# A nanobody interface with the UPF0250 protein Thi970DRAFT_03327

The starting design is a 114-residue nanobody that sits against the Chromatiaceae UPF0250 protein Thi970DRAFT_03327, engaging it through all three complementarity-determining regions (CDRs) and part of the framework. All structures described here, and all gains, losses and neutral outcomes, are computed rather than measured.

Target sequence: MTEAHGTVSVDPHASDAPESGETLLEFPSQFPIKAMGLAEQDIATLVLEILARHTDGVAPEQVRHRPSTNGKWLSVTVVFEAQSKAQLDAIYRELTAHEAIVYAL

Starting nanobody sequence: QVQLVESGGGLVQAGGSLRLSCAASGSTSPIVAMGWYRQAPGKQRELVAAINFLGFITYADSVKGRFTLSRDNAKNTVYLQMNSLKPEDTAVYYCNVFLLEDYWGQGTQVTVSS

Folding the sequences together gives this model.
């Protein structure tokens, strides 16, 4: 594909990256995950719950919140120690599956 | 740090096409995500399209089916093909590179005349 037109807002699948796939990212490493959704949906709690299922937990100082100018949207960035590509993939799959998360990067 | 070079904006009639390009250089390891945001006068900056390190691509609902994001990993470059442009696509388009923090391009104006 030709990929492009009609692609959903978030695709949790890696888009056909070759399996030669030595990632440039070495593990463990400090890794930022950003997610966005409606401020009223408490997406910070949702993100932390998802991360807690895949990590040893996240300290509060690792979390940043940024509401939109009008307060309707909330962007959450969490920096944590990622242990593997598989861990990251599992986290992104959960984030993108949650209806309250508009996107995750 | 990171340098971003944007190109491809301009003036186009409704129904036309433009292609934006953004190349990242410098301390670019690891890039978590690359993409494009836009901001129209009086509106908030919004995500247009982004691709992350795992290959997940996100599009804003308003551009799905018309805009295509692609990436050349060897050059740390993303391209935004914008087809079927509408006057409401008029905005300053900003390249974004997300590492531990966001890096932003200078912005390029896209103007779609009716």
């Amino acid at each position: 594909m030709t990929e492009a037109h009609g692609t959903v807002s978030v695709d949790p699948h890696a888009s056909d990256a070759p399996e030669s796939g030595e990632t440039l990212l070495e593990f463990p490493s400090q890794f930022p995950i950003k997610a966005m959704g409606l401020a009223e949906q408490d997406i910070a709690t949702l993100v932390l719950e998802i991360l807690a299922r895949h990590t040893d937990g996240v300290a509060p100082e690792q979390v940043r919140h940024r509401p939109s100018t009008n307060g309707k949207w909330l962007s959450v960035t969490v920096v944590f120690e990622a242990q593997s590509k598989a861990q990251l993939d599992a986290i992104y799959r959960e984030l993108t599956a949650h209806e309250a998360i508009v996107y995750a990067l | 740090q990171v340098q971003l070079v944007e190109s491809g904006g301009g003036l186009v009639q409704a129904g036309g096409s433009l292609r934006l390009s953004c190349a990242a250089s410098g301390s670019t390891s690891p890039i978590v995500a690359m993409g494009w945001y836009r901001q129209a006068p009086g509106k908030q900056r919004e995500l247009v399209a982004a691709i992350n390190f795992l290959g997940f691509i996100t599009y804003a609902d308003s551009v799905k089916g018309r805009f295509t994001l692609s990436r050349d990993n060897a050059k740390n470059t993303v391209y935004l093909q914008m087809n079927s442009l509408k006057p409401e696509d008029t905005a300053v388009y900003y390249c974004n590179v997300f590492l531990l923090e966001d890096y932003w391009g200078q912005g390029t104006q896209v103007t779609v005349s009716s």

Residues are numbered sequentially along each chain, without an antibody numbering scheme. In CDR1, P30, V32 and A33 meet a nonpolar surface formed by target L25, F31, P32 and L105. In CDR2, F53, L54 and F56 lie along the target helix bearing L88 and Y92, while T58 joins framework L47 against target Y103. CDR3 covers the strands: F98 and L100 flank target P32, and D102 forms a salt bridge with target K34. Each design is made from, and compared with, the best one so far, called the baseline.

## 1. Y59N and L99F

Combining Y59N in CDR2 with L99F in CDR3 reduces predicted binding. The original side chains only graze the target, Y59 at T7 and L99 at P32, and neither replacement makes a lasting contact. Such marginal contacts do little to explain the result, and the mutations' effects cannot be separated. The starting design remains the baseline.

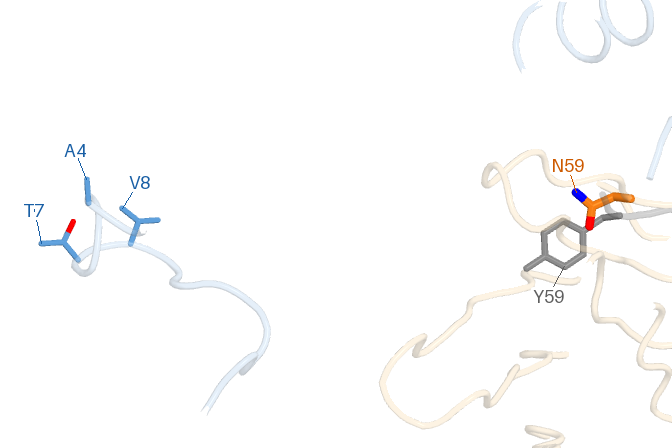
Binder Y59N near target A4, T7 and V8, with the old side chain gray, the new one orange and target residues blue. Throughout, dashed lines are the polar contacts of just the one model drawn; a bond that most other predictions lack is treated as absent in the text.

## 2. N52S

With N52S in CDR2, predicted binding is reduced. N52 lies loosely against target Y92, A104 and L105, whereas the shorter serine no longer reaches A104. The nanobody shifts, gaining contacts with target A4, V8 and V79 but separating its T58 from target Y103. Asparagine's extra reach may help to seat the loop, and it is retained.

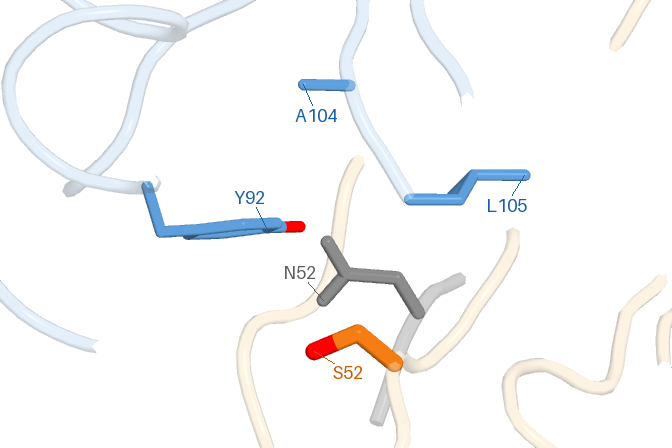
Binder N52S beside target Y92, A104 and L105.

## 3. I57R and F98E

Predicted binding is reduced when I57R in CDR2 accompanies F98E in CDR3. R57 exchanges light contact with target residues 7 to 10 for a hydrogen bond to the backbone of target A17. E98 stays against target K34 but gives up P32, which binder L100 also loses, while binder T58 leaves target Y103. Placing a carboxylate where an aromatic ring covered proline is a plausible cause, although the paired design cannot establish it. Neither mutation is kept.

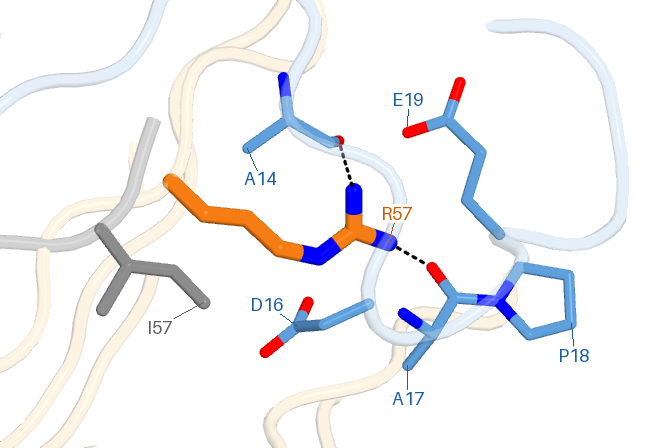
Binder I57R with target A14, D16, A17, P18 and E19.

## 4. N52L

The CDR2 mutation N52L greatly reduces predicted binding and is discarded. Asparagine sits near target Y92, A104 and L105, but the leucine variant cannot be placed reliably on the target, so its contacts are unknown. Because the two residues are broadly similar in size, the site may need a polar amide or be unable to fit leucine's bulkier tip.

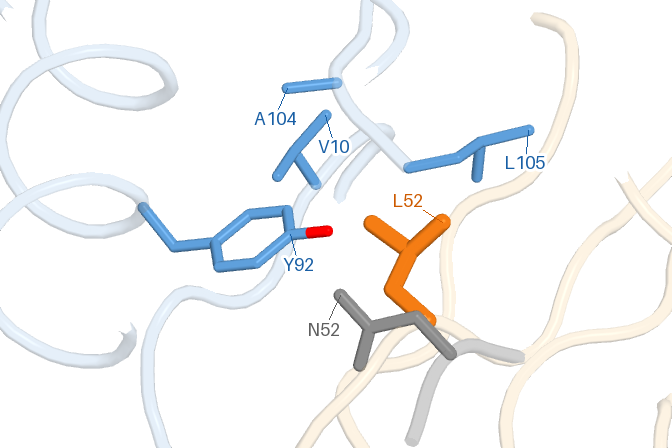
Binder N52L, with the variant laid onto the earlier design's pose, near target V10, Y92, A104 and L105.

## 5. D102N

Introducing D102N into CDR3 reduces predicted binding. The salt bridge to K34, on a target strand, gives way to a faint contact, and the pose changes. Asparagine preserves the shape of aspartate while removing its charge, which suggests that the charge itself matters here. D102 stays.

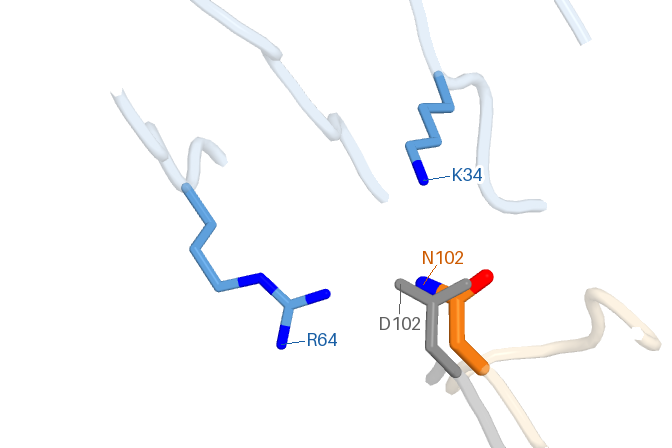
Binder D102N alongside target K34 and R64.

## 6. L54I and I57V

Together, the CDR2 mutations L54I and I57V improve predicted binding. L54 rests on target K85, L88 and Y92, whereas I54 meets D89 and Y92 on the same helix. Position 57 remains peripheral, with valine just brushing target V10.

As the nanobody resettles, its N52 forms a hydrogen bond to the backbone of target A104, and both N52 and F53 close against target Y92, which binder F56 leaves. Isoleucine branches nearer the backbone than leucine and may encourage this arrangement, but neither mutation can be credited alone. Both enter the new baseline.

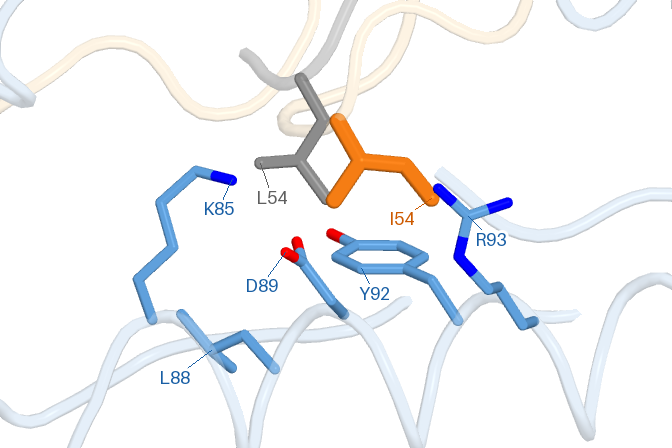
Binder L54I against target K85, L88, D89, Y92 and R93.

## 7. G55L

Predicted binding is reduced by G55L in CDR2. Glycine lies near target H13 and A14, while leucine, in a shifted pose, makes only glancing contact with target V10. The added side chain buries little and may restrict a loop conformation that glycine permits. The baseline keeps glycine.

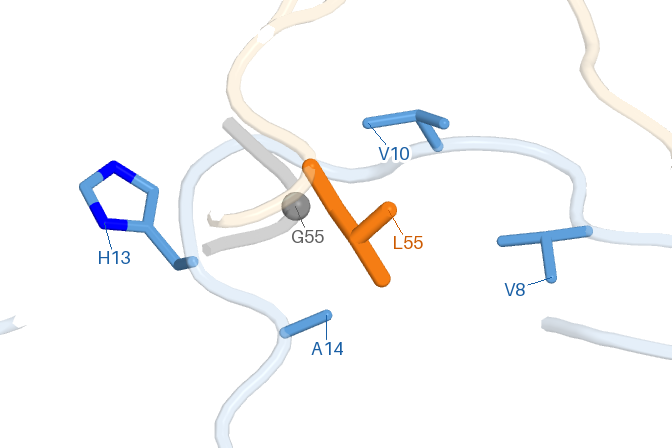
Binder G55L near target V8, V10, H13 and A14.

## 8. F56M

The design carrying F56M in CDR2 has improved predicted binding and becomes the baseline. Both side chains rest against T96 on the target helix, so the contacts do not explain the gain. The pose does adjust, and flexible methionine may fit this spot more easily than a rigid ring while remaining nonpolar.

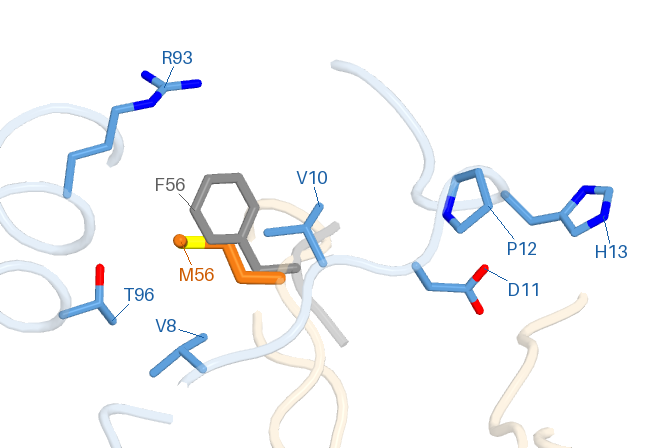
Binder F56M with target R93, T96 and nearby N-terminal residues, including V8 and V10.

## 9. M56R

A further mutation at this position, M56R, reduces predicted binding. Arginine still meets target T96, although the nanobody moves. Flexibility alone therefore seems insufficient, and a possible cost is bringing a charged group to the interface without an acidic partner. Methionine is carried forward.

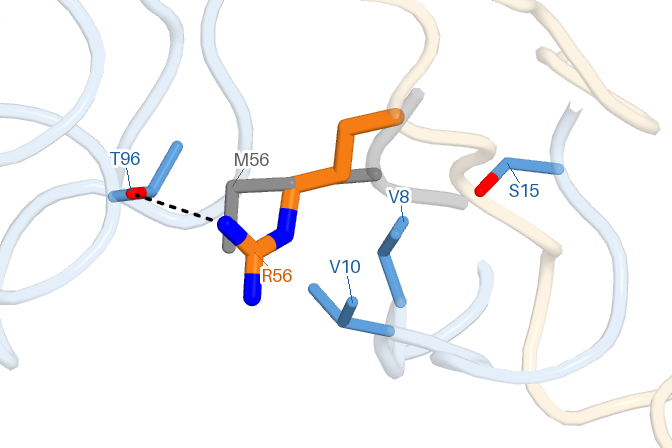
Binder M56R beside target V8, V10, S15 and T96.

## 10. I54R

With I54R in CDR2, predicted binding is greatly reduced. In this baseline, isoleucine lies against target D89, Y92 and R93. Arginine retains Y92 and forms a salt bridge with D89, but the neighboring interface loosens: binder A50 leaves target L105, and binder N52 loses both target Y92 and the hydrogen bond to A104. The new ion pair apparently cannot repay the displacement of the loop, and I54 is retained.

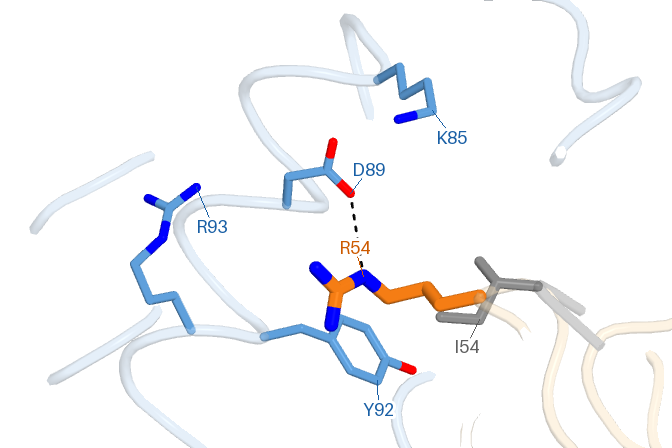
Binder I54R facing target K85, D89, Y92 and R93.

## 11. F53G

Removing a CDR2 side chain through F53G reduces predicted binding. Phenylalanine spans target L25, F31, K85, L88 and Y92, while glycine keeps only a trace of contact with L25 and F31. Binder I54 moves from target D89 toward the vacated K85 and L88, and the hydrogen bond from binder N52 is lost. The ring probably both fills a hydrophobic patch and positions its neighbors. It stays in the baseline.

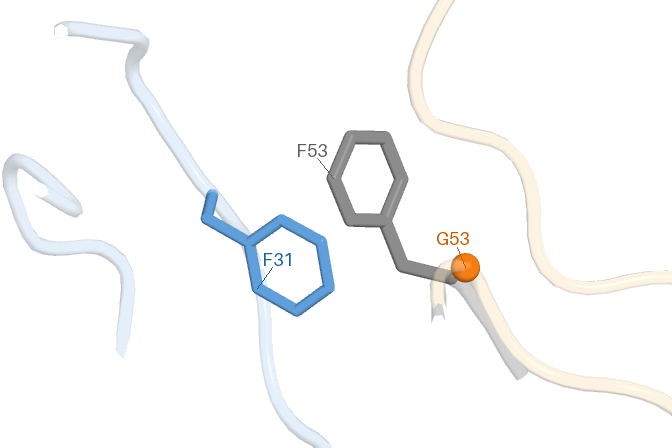
Binder F53G near target F31, with the old binder laid onto the new pose.

## 12. N52L and V57N

Pairing N52L with V57N in CDR2 greatly reduces predicted binding, and neither is adopted. In the baseline, N52 contacts target Y92 and L105 and bonds to the A104 backbone, whereas V57 merely skims the target's N-terminal segment. The variant yields no trustworthy bound structure. Leucine's side chain cannot form that hydrogen bond, and N52L alone behaves similarly in design 4, making it the likelier cause.

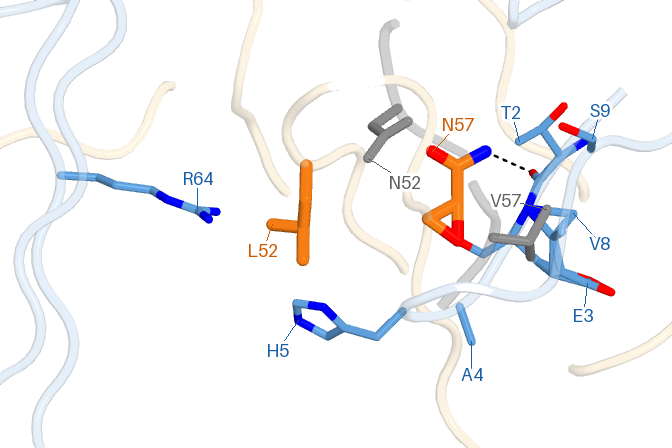
Binder V57N and N52L, with target T2, E3, A4, H5, V8, S9 and R64.

## 13. T58N and L99W

For T58N in CDR2 combined with L99W in CDR3, predicted binding is reduced. Asparagine maintains threonine's contact with target Y103, tryptophan engages target P32 more fully than leucine does, and binder L100 gains target V79. The contacts thus offer no explanation, and they show that a more extensive interface need not be favored. The baseline stands.

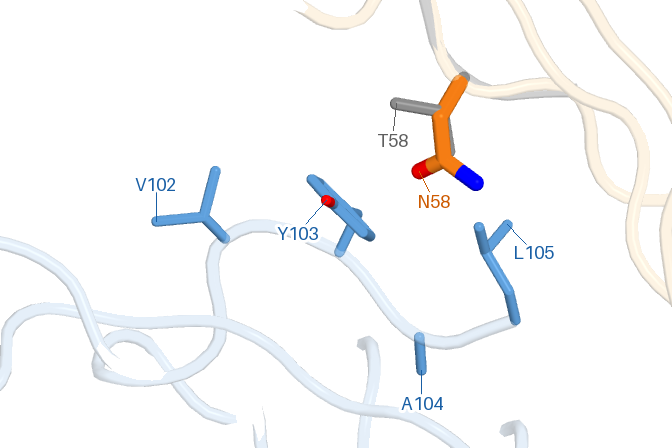
Binder T58N beside target V102, Y103, A104 and L105, with the old binder laid onto the new pose.

## 14. L100F

In CDR3, L100F improves predicted binding. Leucine contacts target P32 and makes a backbone hydrogen bond to target R64. Phenylalanine gives up that bond but extends across target Q30, P32 and V79, and in the adjusted pose framework Y37 forms a hydrogen bond to target Y103. A broad, flat ring appears to cover this strand surface better than a branched aliphatic chain. F100 joins the baseline.

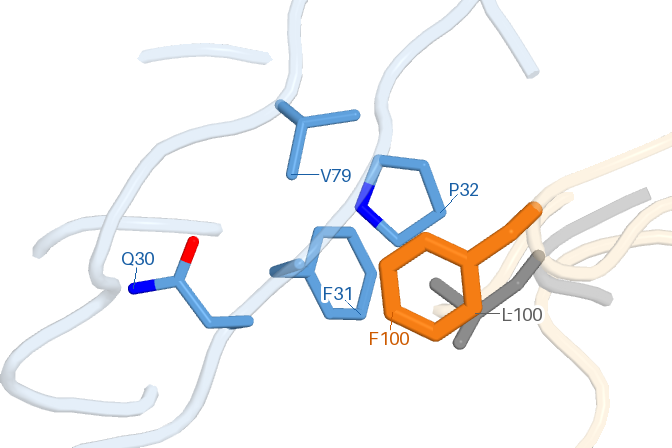
Binder L100F over target Q30, F31, P32 and V79.

## 15. N52S and I54V

Shortening two CDR2 side chains with N52S and I54V reduces predicted binding. Serine remains against target Y92 and L105 but lacks the hydrogen bond to A104, while valine keeps target D89 and Y92 and adds L88. Contacts change elsewhere too: binder N73 gains a backbone hydrogen bond with target S20, but binder Y37 loses its bond to target Y103. The result agrees with N52S alone in design 2, although valine may contribute. Both mutations are set aside.

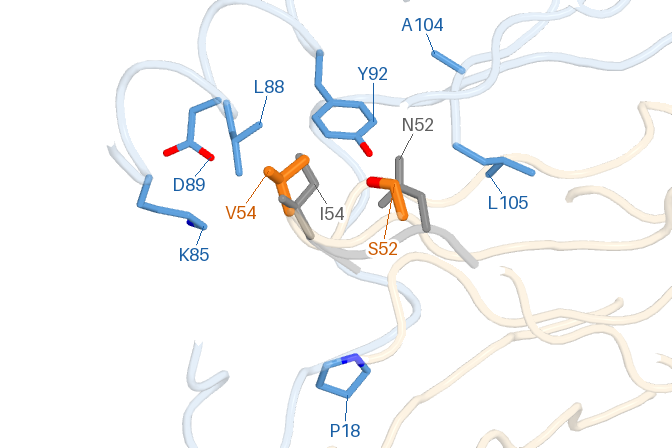
Binder I54V and N52S among target P18, K85, L88, D89, Y92, A104 and L105.

## 16. F98L

Predicted binding is greatly reduced by F98L in CDR3. Phenylalanine reaches target P32, I33, K34, T77 and L105, of which leucine retains only K34 and L105. The hydrogen bond from binder Y37 also disappears. Like glutamate in design 3, leucine fails to reach target P32, suggesting that this site needs the ring's size and shape as well as its hydrophobicity. F98 is kept.

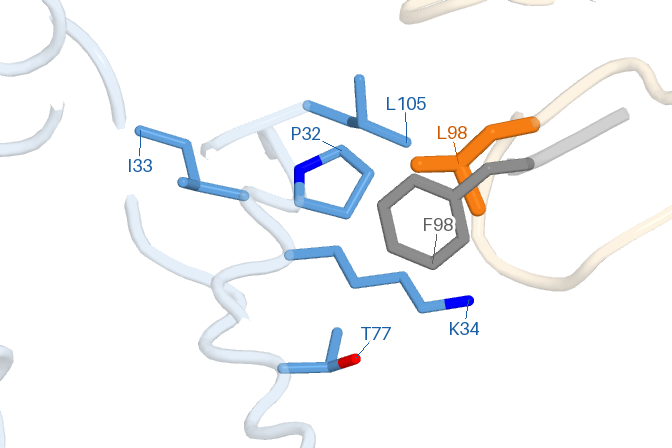
Binder F98L against target P32, I33, K34, T77 and L105.

## 17. V57I and E101D

V57I in CDR2 and E101D in CDR3 together leave predicted binding essentially unchanged. Where valine lightly touches target S9 and A14, isoleucine forms a hydrogen bond between its backbone and that of target D11. The shorter aspartate, meanwhile, loses glutamate's salt bridges to target R64 and R66. These effects may cancel, or both may be small, and the baseline is not replaced.

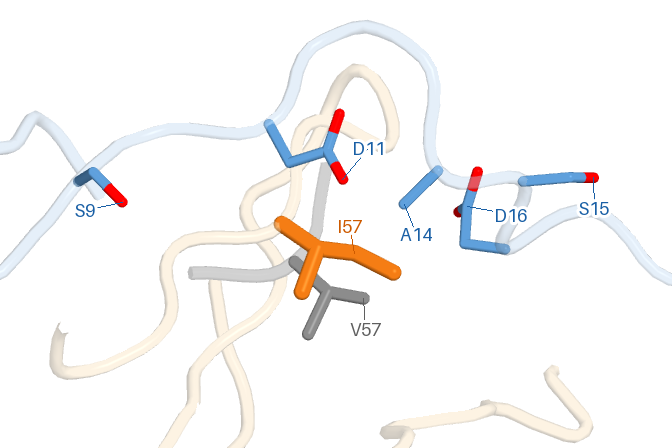
Binder V57I near target S9, D11, A14, S15 and D16.

## The resulting interface

The best design overall is design 14, which carries L54I, F56M, I57V and L100F. Its predicted binding is greatly improved over the starting design, and its interface is modelled with confidence.

Final nanobody sequence: QVQLVESGGGLVQAGGSLRLSCAASGSTSPIVAMGWYRQAPGKQRELVAAINFIGMVTYADSVKGRFTLSRDNAKNTVYLQMNSLKPEDTAVYYCNVFLFEDYWGQGTQVTVSS

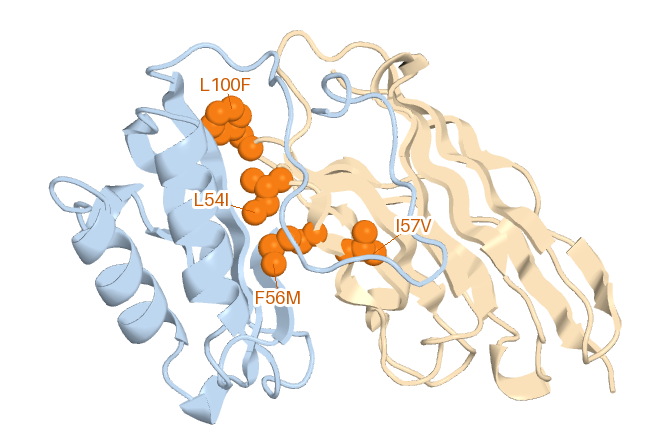
The whole final complex, with the target pale blue, the binder pale orange and the side chains that differ from the start as orange spheres.

The predictions favor a binder that covers the target's nonpolar surfaces with aromatic rings: F53 between target L25, F31 and the helix, and F98 and F100 on the strands around target P32. Along the helix, they favor nonpolar I54 (introduced with V57) against target D89 and Y92, glycine at position 55, and flexible, uncharged M56 against target T96.

The preferred polar contacts are specific, with the amide of binder N52 reaching the backbone of target A104 and the negative charge of binder D102 facing target K34. Binder Y37, L47 and T58 gather around target Y103, and E101 pairs with target R64 and R66, although their individual contributions remain unresolved.

The predictions disfavor serine or leucine at binder position 52, loss of the ring at 53 or 98, arginine at 54 or 56, leucine at 55, and loss of the charge at 102. An added salt bridge or peripheral contact appears to be a poor trade when it displaces the central contacts around target Y92, A104 and P32.